# Reading a minibinder interface on the cyanophage Pam3 plug gp18 domain

A phenylalanine sits on one of the target's strands, at a site that also includes the C-terminal helix. The target is a cyanophage baseplate Pam3 plug gp18 domain-containing protein from Barbavirus, and its partner is a 93-residue minibinder.

Target sequence: MAVYNIDVAGIDTAYETISVVLEAQSYEMTFQYNPRDESWYLYFGLPNLAPIFKTKITNGTDILRKYRAYEDVPKGSLFITDLQKVNGRMDRDGFSSGRFSLTYVDESSRLLIQEL

Starting binder: GKVKVEEFRVKAEDLLAALEALSTQIAQEQGIPSLEQLLFRDKDGSVRKEKDKDGKVARLTGRMADYLVELEREPLDDDGIRNIRITVYDLNQ

Structure prediction before any mutation:
Amino acid sequence: MAVYNIDVAGIDTAYETISVVLEAQSYEMTFQYNPRDESWYLYFGLPNLAPIFKTKITNGTDILRKYRAYEDVPKGSLFITDLQKVNGRMDRDGFSSGRFSLTYVDESSRLLIQEL
Amino acid sequence: GKVKVEEFRVKAEDLLAALEALSTQIAQEQGIPSLEQLLFRDKDGSVRKEKDKDGKVARLTGRMADYLVELEREPLDDDGIRNIRITVYDLNQ
């Protein structure tokens, strides 16, 4: 099983883009904090192209689940985990403070676990 | 030998998230800051599968750093929910 921790400690502004390699393909992830609903949003796509999708980030849900059938979306699972395990709002400093982790579980690992 | 250090149950639908959280926790304990992946597999790169008498996968065993992690399918509970038992062993005494 391959689980990749994606470095998000540098996300210290309300709008920030990082590049990642997942399953040997490059992607762009843009994080946007909306103070009106106190939530983070993720825009996910290919480098230098319009995002494939936008979604509200929630703790412990597989971000890719609804989009896995789309072309150019990686077939694994993507999670944001609240390492402090506090039920509550996602705060603006959650990534930079180290409270939130971002993790990708590759496709082969996802399929293996689903065999149980 | 190996020493059991943790055992808990999750619904099958929550198993991936639970394994992700467990691997993240172990990476923090071991001082593995990023890209160092906890690989749920044997030292030859395979995950050990055990099947029940009907040929369905009933247990997965693999390694996360210095821990051995067993995932065992439980019978459906009274509400028809499938739970997975997660057992963690420390391979260093």

All complexes here are modeled, and the binding outcomes drawn from them are predicted rather than measured. Each round mutates the reference, meaning the best binder so far, and mutations carry forward only when the variant outranks it.

## Round 1: G62F

Which direction does binding move with G62F?

Prediction: Nowhere; it stays about flat. Neither glycine nor phenylalanine at this position in binder strand 4 keeps contact with the target.

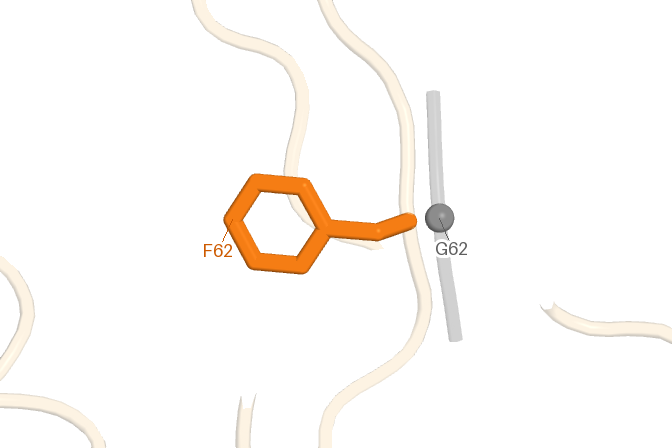
G62F, with no target residue near enough to draw; close-ups show old side chains gray, new ones orange and target residues blue. Here and below, any dashes link polar atoms that lie close in one sampled model; only those that persist from model to model count as bonds in the text.

## Round 2: R73Y

Would R73Y disrupt binding to the target?

Prediction: Yes, severely. The arginine in binder strand 5 only grazes target L116, yet the tyrosine variant cannot be placed reliably on the target. So light a contact does not explain the loss.

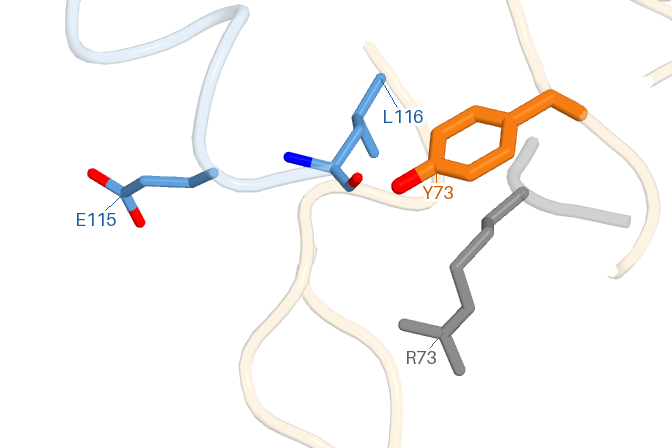
R73Y, overlaid on the reference pose, with target E115 and L116.

## Round 3: L15A

Does L15A compromise recognition of the target?

Prediction: No, recognition improves. Leucine in binder helix 1 rests against target I113, which alanine hardly reaches, and binder E20 gains contact with target V105. The smaller side chain may let the helix settle better. L15A joins the reference.

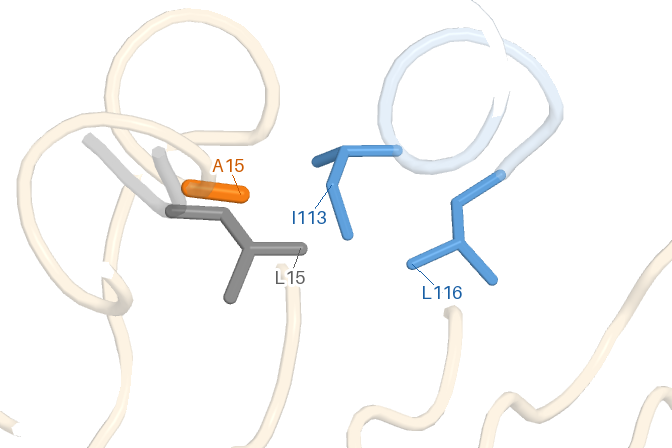
L15A with target I113 and L116.

## Round 4: E20A and A58V

Would the E20A, A58V variant be a stronger or a weaker candidate?

Prediction: Stronger, it seems. In binder helix 1, A20 still meets target F79 and T103, but gives up glutamate's contact with V105 and hydrogen bonds to T81 and T103. Binder position 58, in strand 4, skims target L116 either way.

Elsewhere, binder S23 and T24 gain hydrogen bonds to target N5 and S101, respectively, and binder L16 reaches target Q114, while some packing on target M1, T81 and L83 is lost. Both mutations carry forward, though this round cannot separate their effects.

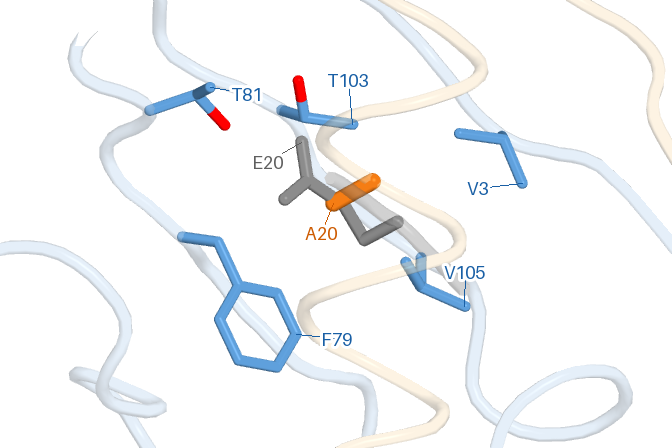
E20A with target V3, F79, T81, T103 and V105.

## Round 5: V58A

Which way does binding move with V58A?

Prediction: It holds about level. Both side chains just brush target L116, and the reference keeps valine. This reversal points to E20A as the source of the previous gain, perhaps because a small nonpolar group fits beside target F79 better than a charged one.

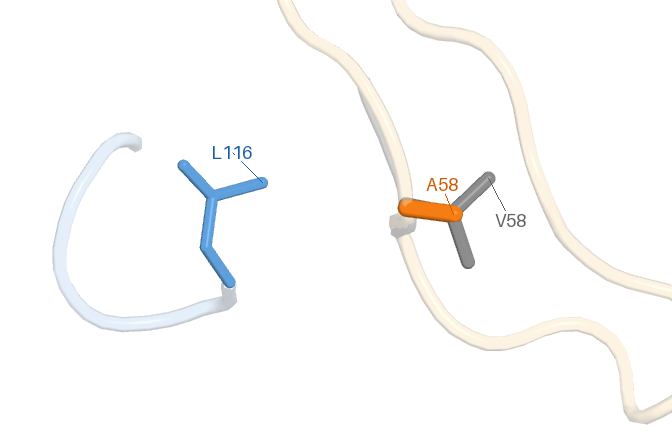
V58A with target L116.

## Round 6: F40L

Would F40L disrupt binding?

Prediction: No, binding looks undisturbed. The binder's loop phenylalanine lies against target M1, and leucine loses that contact. A new backbone hydrogen bond between binder Q37 and target V3 may compensate.

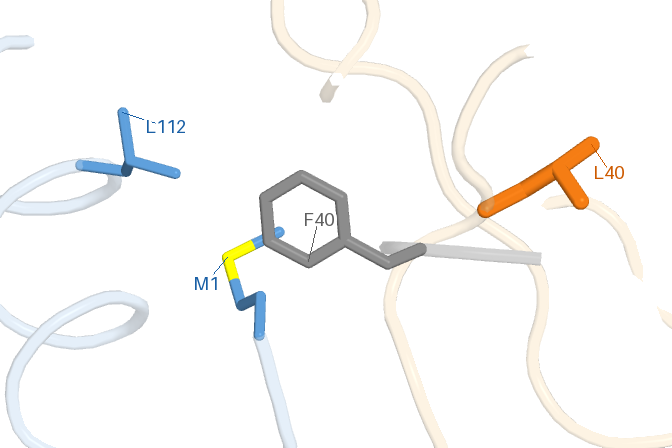
F40L with target M1 and L112.

## Round 7: Q37A

Does Q37A compromise recognition?

Prediction: No, recognition is essentially unaffected. Glutamine in binder strand 2 lightly touches target A2 and V3, whereas alanine sits against target Y4. The long polar side chain appears dispensable.

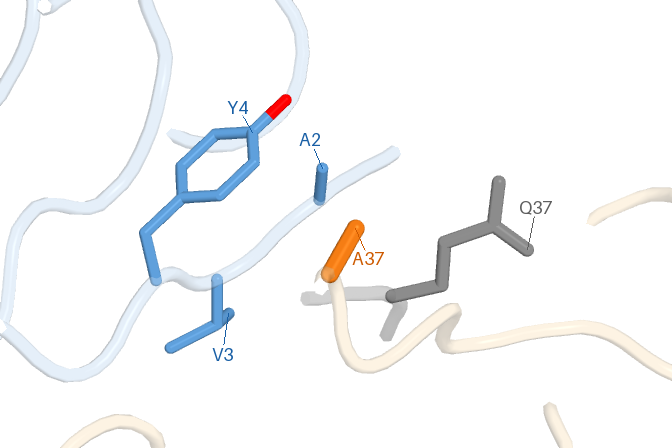
Q37A with target A2, V3 and Y4.

## Round 8: A17I and S23Y

Would the A17I, S23Y variant be a stronger or a weaker candidate?

Prediction: Weaker, it seems. In binder helix 1, I17 keeps contact with target F79 and adds G60. Binder Y23 leans on target V3, replacing serine's hydrogen bond to target N5. Binder T24 also loses target S101, and binder L16 loses target Q114. Added bulk may displace the helix, but either mutation could be responsible.

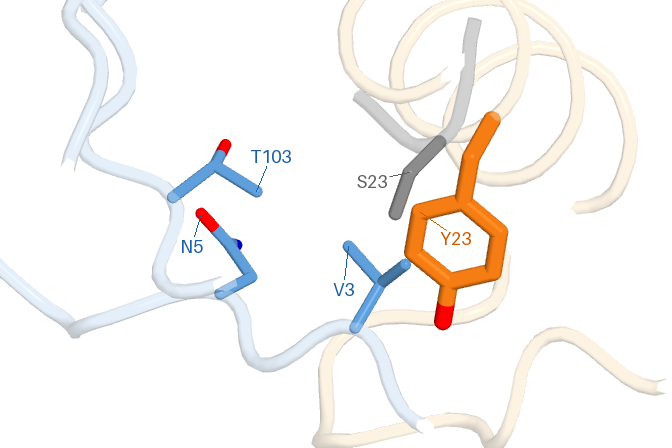
S23Y with target V3, N5 and T103.

## Round 9: A21E

Which direction does binding move with A21E?

Prediction: Nowhere much. Alanine in binder helix 1 scarcely meets target T81, while glutamate packs there and forms a salt bridge with target K85. The cost of taking water away from the charges may cancel the benefit of pairing them.

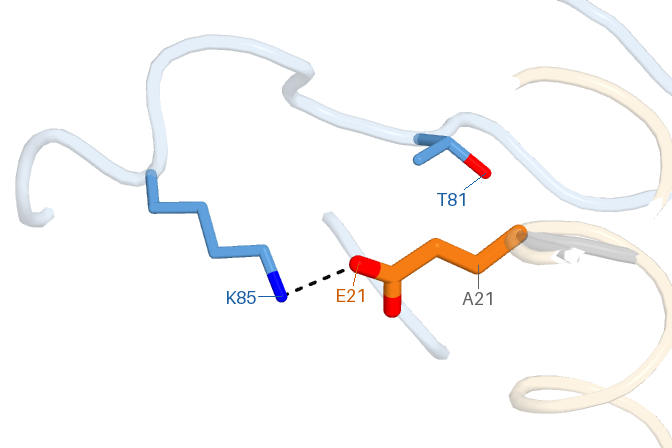
A21E with target T81 and K85.

## Round 10: L16K and R73V

Would L16K with R73V disrupt binding?

Prediction: Yes, severely, and no dependable pose emerges. In the reference, L16 of binder helix 1 nestles among target F79, R110, I113 and Q114, while binder R73 rests on target L116. Burying a lysine charge is plausibly costly, but position 73 was already sensitive in round 2, so neither mutation takes sole blame.

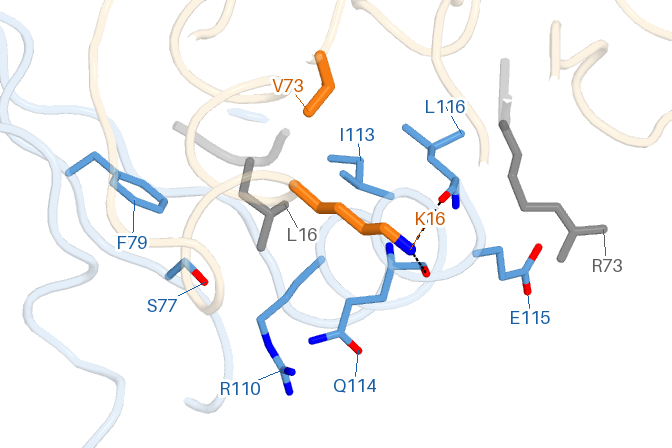
L16K and R73V with target F79, R110, I113, Q114 and L116.

## Round 11: A17D

Does A17D compromise recognition?

Prediction: Yes, recognition is compromised. Aspartate retains alanine's contact with target F79 and reaches G60, but binder L16 loses target Q114, and binder S23 loses its hydrogen bond to target N5. A larger, charged group beside the aromatic ring may unsettle helix 1.

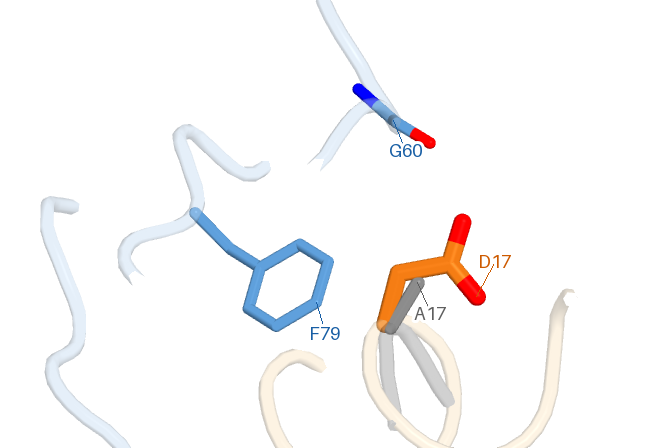
A17D with target G60 and F79.

## Round 12: A20G and L71R

Would the A20G, L71R variant be a stronger or a weaker candidate?

Prediction: Far weaker, it seems. Glycine gives up alanine's packing against target F79 and T103, and may loosen the binder helix. In binder strand 5, arginine only skims target I113 and L116, where leucine fits closely. Binder T24 gains a hydrogen bond to target N5, but the lost packing at either site, or both, probably outweighs it.

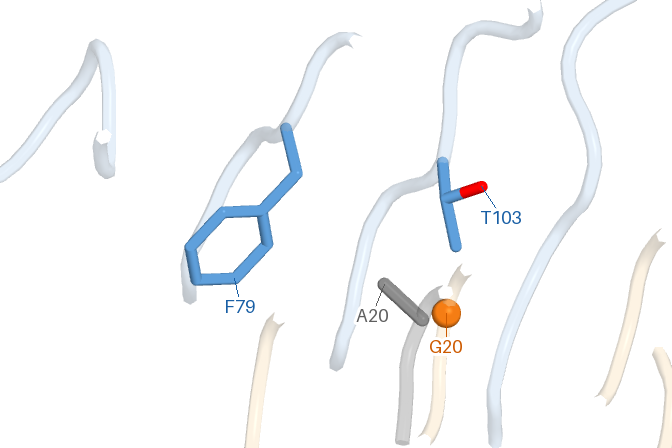
A20G with target F79 and T103.

## Round 13: L35A and E36D

Which way does binding move with L35A and E36D?

Prediction: It stays roughly flat. Before and after, these binder strand 2 residues make only glancing contact around target Y4 and N5, which may explain the tolerance. Binder T24 gains a hydrogen bond to target N5, while binder L16 loses target Q114.

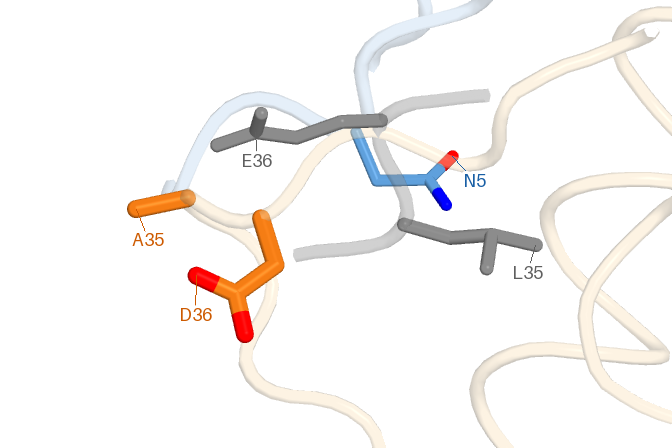
L35A and E36D with target N5, the old binder overlaid on the new pose.

## Round 14: G62F

Would G62F disrupt binding in the current reference?

Prediction: No, it enhances binding, and G62F joins the reference. Glycine has no lasting target contact, and phenylalanine just brushes target I113, too little to explain the gain. The same mutation was neutral in round 1, so its value appears to depend on the mutations adopted since.

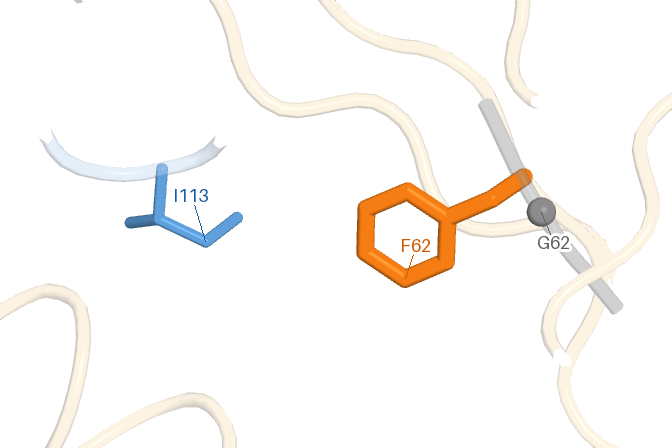
G62F with target I113.

## Round 15: E36S

Does E36S compromise recognition?

Prediction: No, recognition looks unaffected. Glutamate and serine both lie against target Y4, suggesting that this binder strand 2 position needs neither length nor charge.

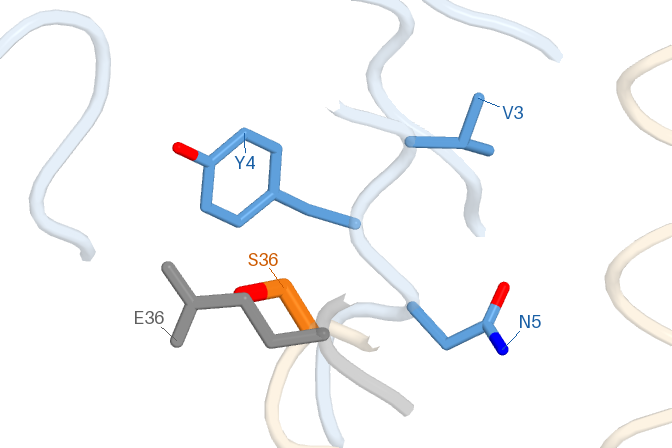
E36S with target V3, Y4 and N5.

## Round 16: I84M

Would the I84M variant be a stronger or a weaker candidate?

Prediction: Weaker, it seems. Both side chains reach from binder strand 6 to target L116, and binder Q37 and V57 add contacts with target Y4 and L116, respectively. The contacts leave the decline unexplained, though flexible methionine may fit less firmly than branched isoleucine.

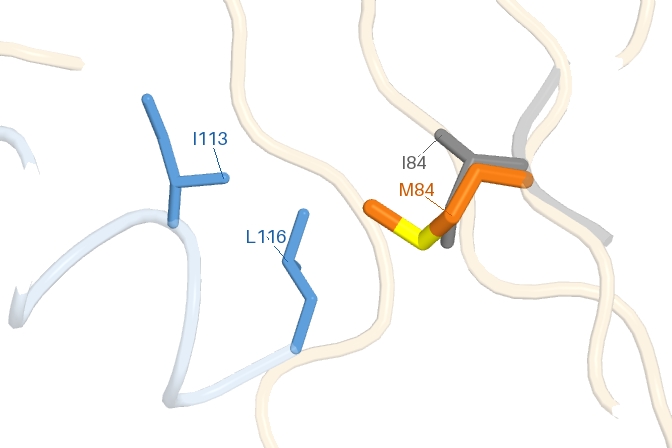
I84M with target I113 and L116.

## Round 17: L35A and L60I

Which direction does binding move with L35A and L60I?

Prediction: Neither up nor down. In binder strand 4, isoleucine preserves leucine's hydrophobic contacts with target L112, I113 and L116. Binder position 35 loses its backbone hydrogen bond to target N5, possibly offset as target V3 gains one with binder L38 and meets binder L19.

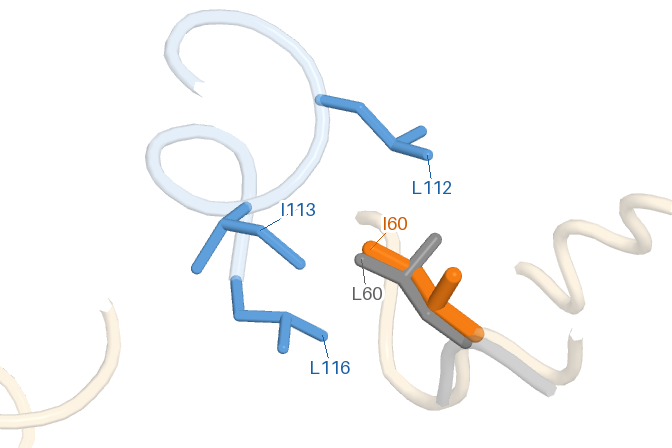
L60I with target L112, I113 and L116.

## Round 18: A17P and K49R

Would A17P with K49R disrupt binding?

Prediction: Yes, binding weakens. Proline keeps contact with target F79 and adds G60, but may strain binder helix 1. In binder strand 3, arginine rests on target L112 in place of lysine's salt bridge to target E115. Either change could contribute.

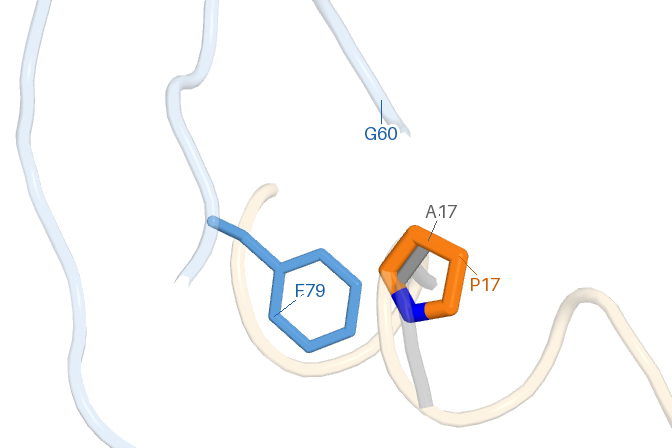
A17P with target G60 and F79.

## The final design

The best design is the round 14 variant, carrying L15A, E20A, A58V and G62F. Its predicted binding is far better than the start's, and its interface is modeled with confidence.

Final binder: GKVKVEEFRVKAEDALAALAALSTQIAQEQGIPSLEQLLFRDKDGSVRKEKDKDGKVVRLTFRMADYLVELEREPLDDDGIRNIRITVYDLNQ

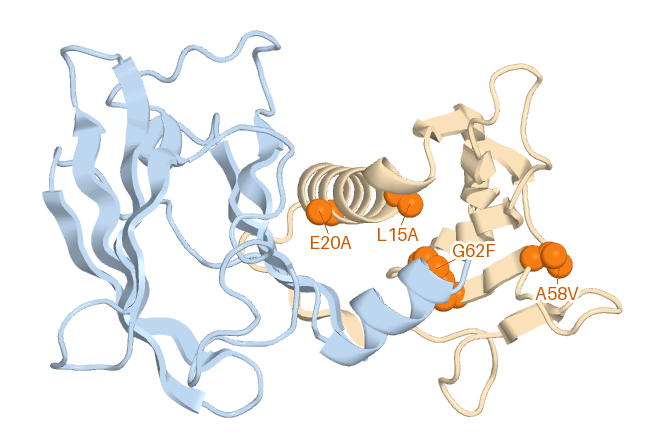
The final complex, with the target pale blue, the binder pale orange and side chains that differ from the start as orange spheres.

## What this target wants

The predictions favor nonpolar coverage of two neighboring patches. Around target F79, binder helix 1 supplies leucine at 16 and small alanines at 17 and 20, with binder T24 hydrogen-bonding to target S101 and T103. Along target L112, I113 and L116, the hydrophobic binder residues L19, V47, L60, L71 and I84 provide the packing, supported by binder R73 and a salt bridge from binder K49 to target E115. Alanine is favored at binder position 15, as is phenylalanine at 62 once the other adopted mutations are present.

Binder positions 21, 35, 36, 37, 40, 58 and 60 tolerate the substitutions tried. The predictions disfavor A17D, R73Y and I84M individually. With less certainty, because the evidence comes from paired mutations, they also argue against charge at binder positions 16 or 71, bulk at 17 or 23, proline at 17, glycine at 20 and arginine at 49.